Reshaping a minibinder against a TRAM domain-containing protein

The surface covered by the binder was a patch of beta strands and neighboring loops on a TRAM domain-containing protein from Bacteroidota. It set acidic side chains beside hydrophobic ones, with backbone groups available for hydrogen bonding. All structures and outcomes here are computational predictions, not experimental measurements.

Target sequence: MGGGGSYSRYSRRIPDNNPEDNCDKLHFITDLQKIQQNITKYNVDDILEVKLDVVNNIYVEGNHGICGYITAMSATQLIRCLKKGKQFIATILSISNTSCRVEVTPL

Starting binder sequence: SEAGLTPPERRNARFERRLERRGSGLVRRGKRGEFRREMIRIAREVLGDPEDFAAFLATAPFKAEVNFRNLLRKVRARDAAAAQ

Backbone model:
Amino acid sequence: MGGGGSYSRYSRRIPDNNPEDNCDKLHFITDLQKIQQNITKYNVDDILEVKLDVVNNIYVEGNHGICGYITAMSATQLIRCLKKGKQFIATILSISNTSCRVEVTPL
Amino acid sequence: SEAGLTPPERRNARFERRLERRGSGLVRRGKRGEFRREMIRIAREVLGDPEDFAAFLATAPFKAEVNFRNLLRKVRARDAAAAQ
Repeated sequence: MGGGGSYSRYSRRIPDNNPEDNCDKLHFITDLQKIQQNITKYNVDDILEVKLDVVNNIYVEGNHGICGYITAMSATQLIRCLKKGKQFIATILSISNTSCRVEVTPL
Repeated sequence: SEAGLTPPERRNARFERRLERRGSGLVRRGKRGEFRREMIRIAREVLGDPEDFAAFLATAPFKAEVNFRNLLRKVRARDAAAAQ
């Protein structure tokens, strides 16, 4: 979503068509949910894979297993982008035994 | 727990250790292609189940870039600390 969004400015004669997920511009910061015990094996600045399971839950995974899940407001757009094959990473901004804040960005 | 490390947890630990040992020079020199090939060799050594290895291969370029960036950051931190 670049520059704040929709084409509503074209309401007169130009129809709103081709709403596109701008997957190259999708980025956000979120706290992971359902933090897993292996979170203690990760550190700030670690880069993790953003993946989609068979029921469309977004999870974040590194070499030590799943760290947690993403349920942020941008999740619907992220799911569509992941289904198109766009690859995303989550970079750890802060971490404790029970919390993990990440920045989600395209690879 | 530590005493109850599962076989997957042990395999992941071996993968990470071998990748750090064999990949650090490659990431330091920016050799992404060589790094990916070495990572795949390590995955073959560690993953006994052919289905697990096939799943690894399916996303190998992505995994290589992620692991490359993570290891490069670690190498740079170690090099900076050693220079103090």

The helical, 84-residue binder rested its third helix against the target's D45, D46, I47, E49, Q87, I89 and L107, while its first helix reached target N63. Every change was made in the binder, and each variant was compared with the current lead, initially the starting design.

The first variant, F62L/N70H, ranked far lower and could not be placed on the target with confidence. In the third helix, F62 had lain against target E49, Q87, I89 and L107, while N70 had touched target I47 and hydrogen-bonded to its backbone. Leucine offers less surface and histidine has a different bonding geometry, so either could have been responsible.

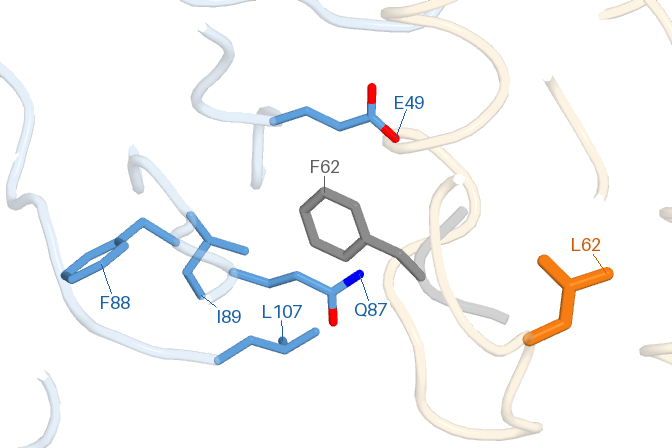
F62L overlaid on the earlier pose near target E49, Q87, I89 and L107, with the old side chain gray, the new one orange and target residues blue. Dashes in these pictures mark polar contacts in a single prediction; the description keeps to bonds found in a majority of the models.

R69E/R73A brought a large predicted loss and left the binding position uncertain. Binder R69 had leaned on target I47, and R73 had formed a salt bridge with target D46 while contacting D45. Removing both positive charges and adding a negative one probably suited this acidic region poorly.

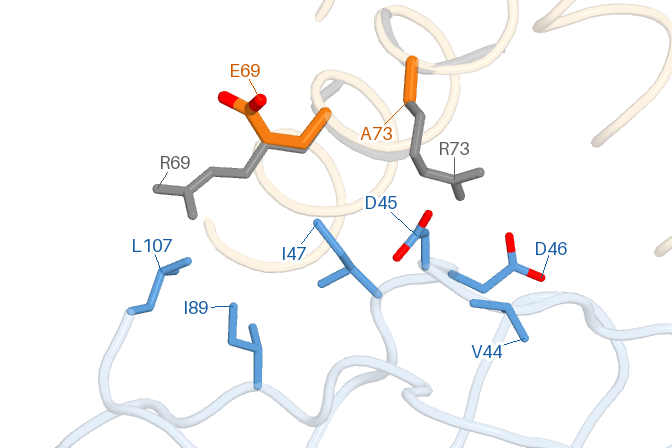
R69E/R73A overlaid on the earlier pose near target D45, D46 and I47.

R73K ranked lower, with no dependable placement. Lysine kept the charge that had paired with target D46, so charge alone seemed insufficient. The longer reach and broad, flat tip of arginine may have been needed beside target D45 and D46.

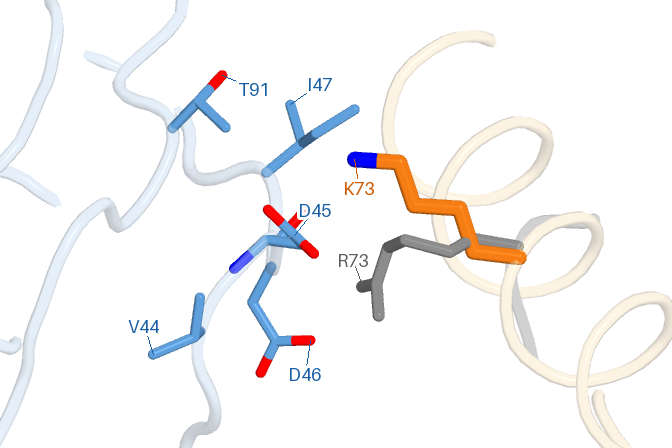
R73K overlaid on the earlier pose beside target D45 and D46.

F15S/K63Q underperformed badly in silico, and its pose was unresolved. Binder F15, in the first helix, had rested on target N63. Binder K63, in the third, had made a salt bridge with target E49, although it also lay near the like charge of target K51. An aromatic contact and an ion pair were given up together, so their costs could not be separated.

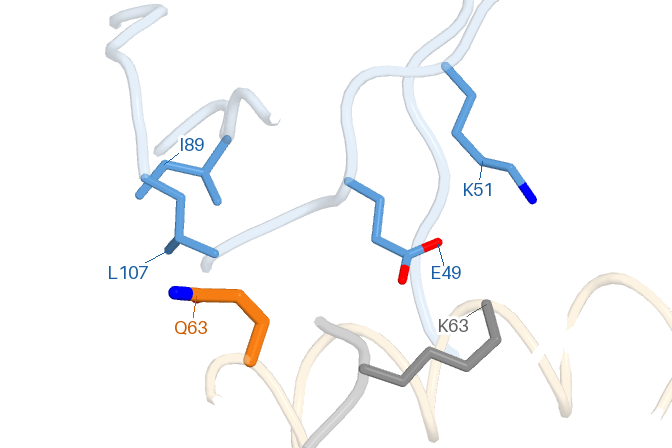
K63Q overlaid on the earlier pose near target E49 and K51.

By the model, F62Q/N70F was much less likely to bind, and no convincing complex emerged. Glutamine put a polar group where the ring had met target I89 and L107. Phenylalanine at position 70 had no side-chain group to continue the hydrogen bond to the backbone of target I47.

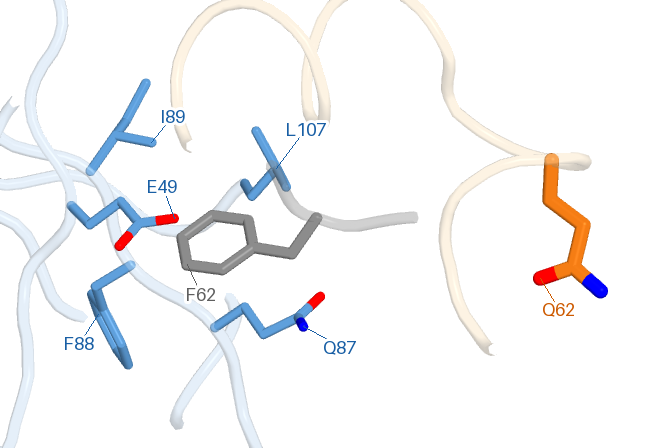
F62Q overlaid on the earlier pose near target Q87, I89 and L107.

E65N/R69I ranked much worse and lacked a reliable pose. Binder E65 had lain against target L107, and R69 against target I47. Long charged side chains can pack through their carbon stems, and the shorter replacements may have failed to reach these hydrophobic partners.

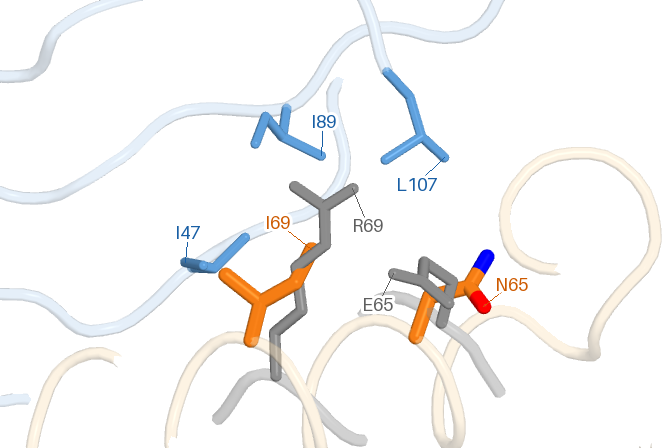
E65N/R69I with target I47, I89 and L107.

For N70H/R73E, the predicted loss was large and the placement doubtful. Histidine again displaced the amide that bonded to the backbone of target I47. Glutamate, meanwhile, would be expected to repel target D45 and D46, where arginine had supplied an attraction.

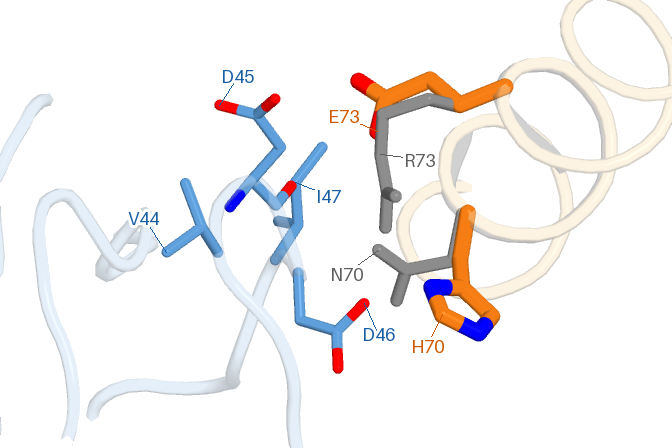
N70H/R73E overlaid on the earlier pose near target D45, D46 and I47.

E16Y/E65Q ranked far below the current lead, without a settled position on the target. Binder E16, in the first helix, had only grazed target H64, and E65 had contacted target L107. Tyrosine may have crowded the target loop, but the contacts offered no clear explanation.

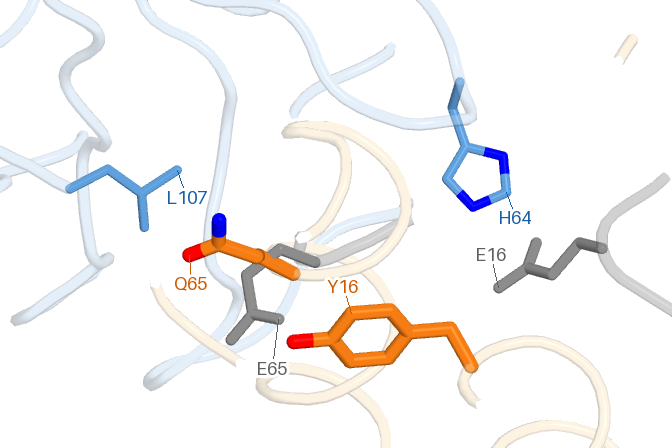
E16Y/E65Q with target H64 and L107.

E16N produced a predicted gain and became the current lead. Where glutamate had skimmed target H64, asparagine settled against target N63 and hydrogen-bonded to both its backbone and its side chain, and the binder shifted on the surface. A short, neutral amide can donate as well as accept hydrogen bonds, which plausibly matched this loop better than either glutamate or a bulky ring.

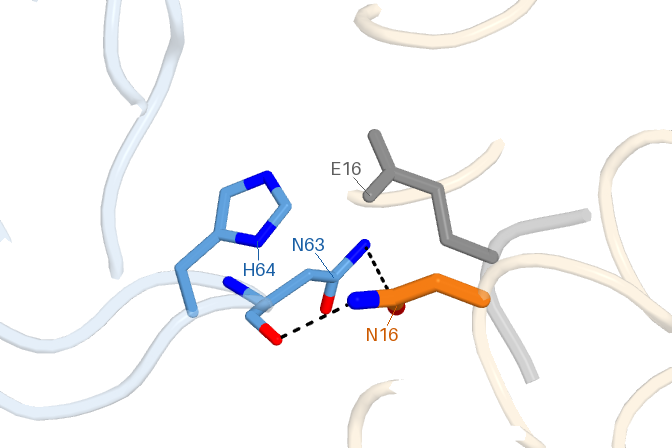
E16N with target N63 and H64.

Built on that lead, F62E/K63I underperformed by a wide margin in silico, and the model could not dock it reliably. Position 62 now brought a negative charge toward target E49, while isoleucine removed the positive charge that had paired with it. Both changes probably worked against that acidic residue.

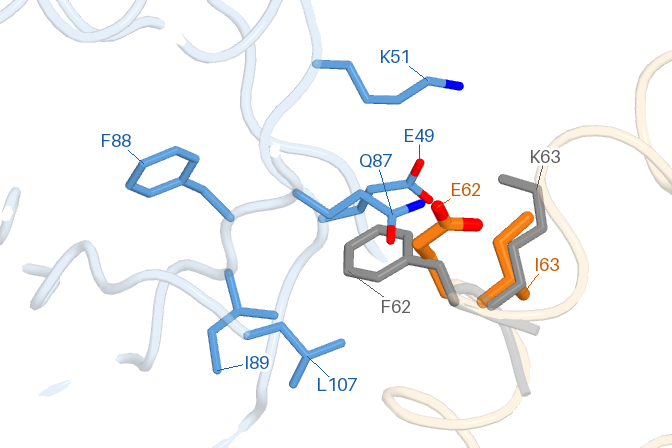
F62E/K63I overlaid on the earlier pose near target E49, K51 and I89.

K63M on its own ranked far lower, leaving no trustworthy pose. Methionine is similar to lysine in shape but uncharged, so it gave up both the salt bridge to target E49 and any repulsion from target K51. The result suggested that the attraction mattered more, consistent with the glutamine and isoleucine variants.

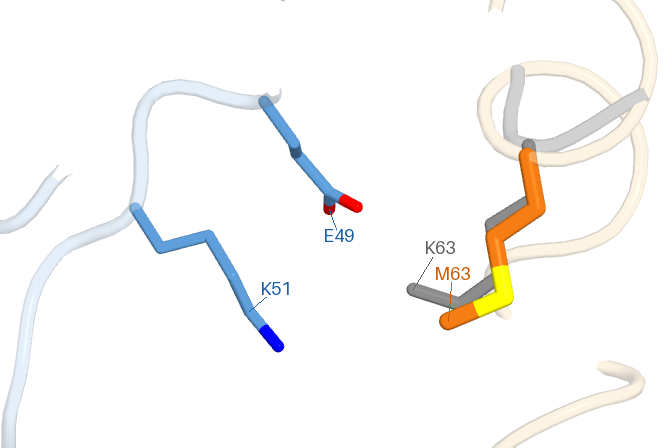
K63M overlaid on the earlier pose beside target E49 and K51.

G33A/F62V outperformed the current lead in silico and replaced it. Position 33, in the second helix, had no persistent target contact before or after, though alanine generally favors a helix more than glycine does. Valine at 62 kept the contacts with target E49, Q87 and L107 but lost I89. The pose moved, binder T59 gained a hydrogen bond to target E49, and binder V66 reached target L48. The smaller side chain may have let the helix seat differently, but neither change was tested alone.

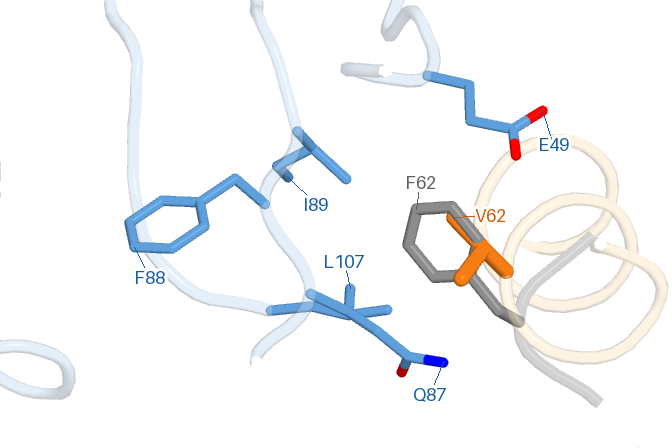
F62V with target E49, Q87, I89 and L107.

With N70S came a large predicted loss and an ill-defined complex. Serine can form hydrogen bonds, but it was probably too short to reach the backbone of target I47 or to pack there as asparagine had. This single change showed how sensitive position 70 was.

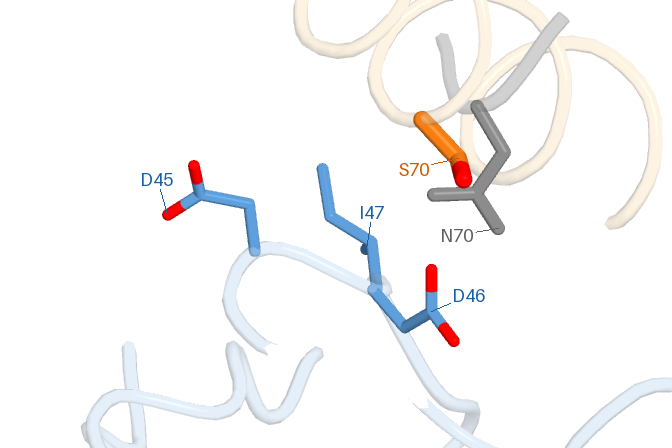
N70S with target D45, D46 and I47.

E9V/V62A was far less likely to bind, according to the model, which found no secure placement. Binder E9, in the first helix, had made a salt bridge with target K41 that valine could not form. Alanine at 62 also left little side chain to meet target E49, Q87 and L107. Either loss could have contributed.

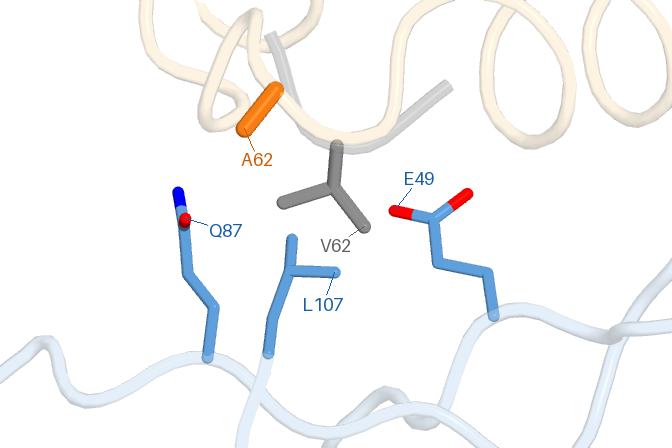
V62A overlaid on the earlier pose near target E49, Q87 and L107.

T59Q ranked much worse. Threonine, in the third helix, had nestled against target E49 and hydrogen-bonded to it, whereas glutamine merely brushed target K51. The binder shifted, and its V66 lost contact with target L48. A short hydroxyl side chain apparently fitted the distance to E49 better than a long amide.

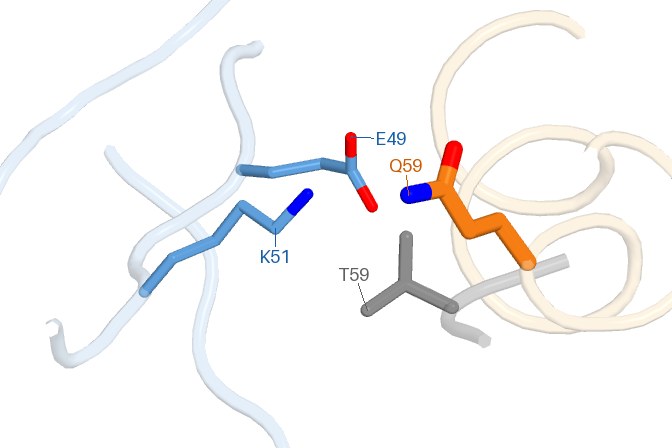
T59Q with target E49 and K51.

R69M gave a large predicted loss. Methionine kept the contact with target I47 and added target I89, and binder V66 picked up target E49. However, binder T59 lost its hydrogen bond to E49, and V66 came away from target L48. Extra hydrophobic contact at one position evidently did not offset these losses, and arginine's charge may also have helped on this acidic surface.

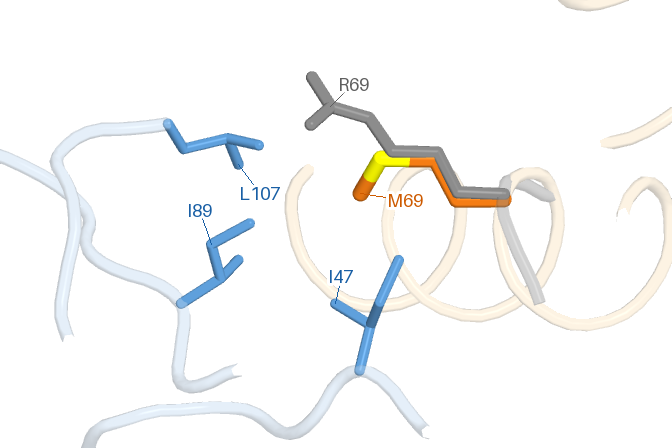
R69M with target I47, I89 and L107.

N12Q/N70K ranked far lower, and its position on the target was indeterminate. Binder N12, in the first helix, had by now only a glancing contact with target N63, H64 and G65. Lysine at 70 replaced the compact amide at the backbone of target I47 with a long, charged chain. Given N70S, that was the likelier cause, although it was not isolated.

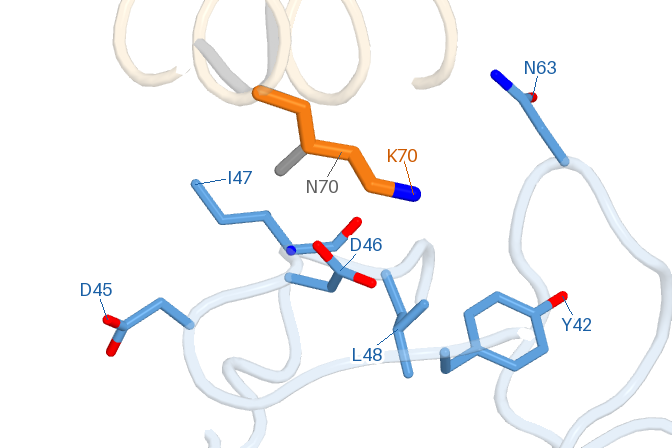
N70K overlaid on the earlier pose near target D46, I47 and L48.

K63I/E65Y underperformed heavily in silico and yielded no credible pose. Isoleucine could not keep the salt bridge to target E49, and tyrosine put a large ring where glutamate had met target L107. As K63M had shown, replacing the lysine could be costly by itself, so little could be inferred about tyrosine.

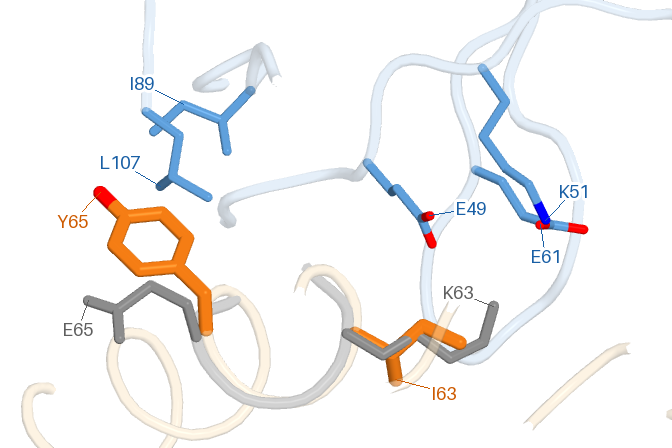
K63I/E65Y overlaid on the earlier pose near target E49, K51 and L107.

L47F/P61G ranked higher and was carried forward. Neither binder position 47, in a loop, nor binder position 61, in the third helix, held a lasting contact with the target before or after. The contacts therefore did not explain the predicted gain, which may have arisen within the binder's own fold.

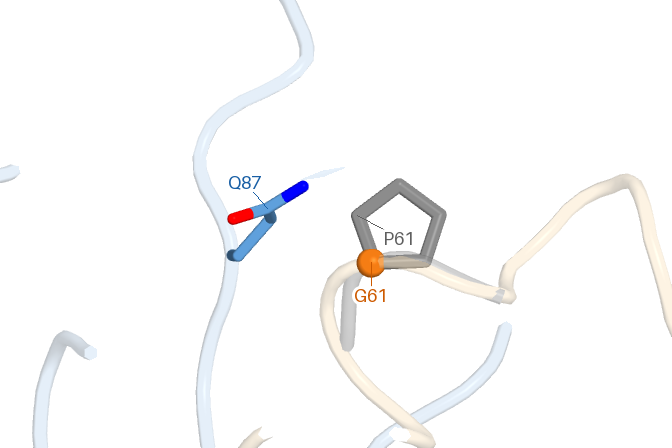
P61G with target Q87.

That variant was the best overall. It carried E16N/G33A/L47F/P61G/F62V, ranked far higher than the starting design and had a confidently modelled interface.

Final binder sequence: SEAGLTPPERRNARFNRRLERRGSGLVRRGKRAEFRREMIRIAREVFGDPEDFAAFLATAGVKAEVNFRNLLRKVRARDAAAAQ

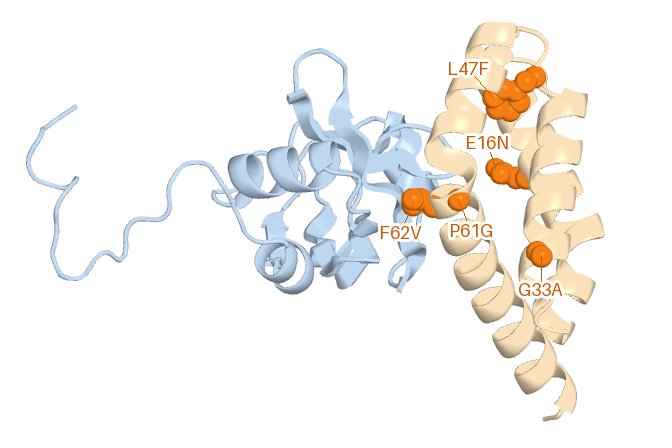
The final complex, with the target pale blue, the binder pale orange and the side chains that differ from the start as orange spheres.

Taken together, the predictions favored a helix that matched the target's strands in both charge and reach. Target E49 was best served by a lysine at binder position 63 and a short hydroxyl, threonine, at 59. Target D45 and D46 called for arginine at 73, and the backbone of target I47 for asparagine at 70. Around these polar contacts, binder V62 covered target E49, Q87 and L107, V66 covered target I47 and L48, and the long side chains of E65 and R69 lay against target L107 and I47, respectively. At the loop, target N63 suited small amides, with hydrogen bonds from binder N16 and N67.

The predictions disfavored removing the positive charge at 63 or 69, exchanging the arginine at 73 even for lysine, lengthening 59 to glutamine, and every replacement tried at 70. Acidic residues facing the target's acidic patch and polar or very small residues at 62 also fared poorly, though only in paired changes. By the model, added hydrophobic contact was not worth having when it came at the expense of a well-placed hydrogen bond.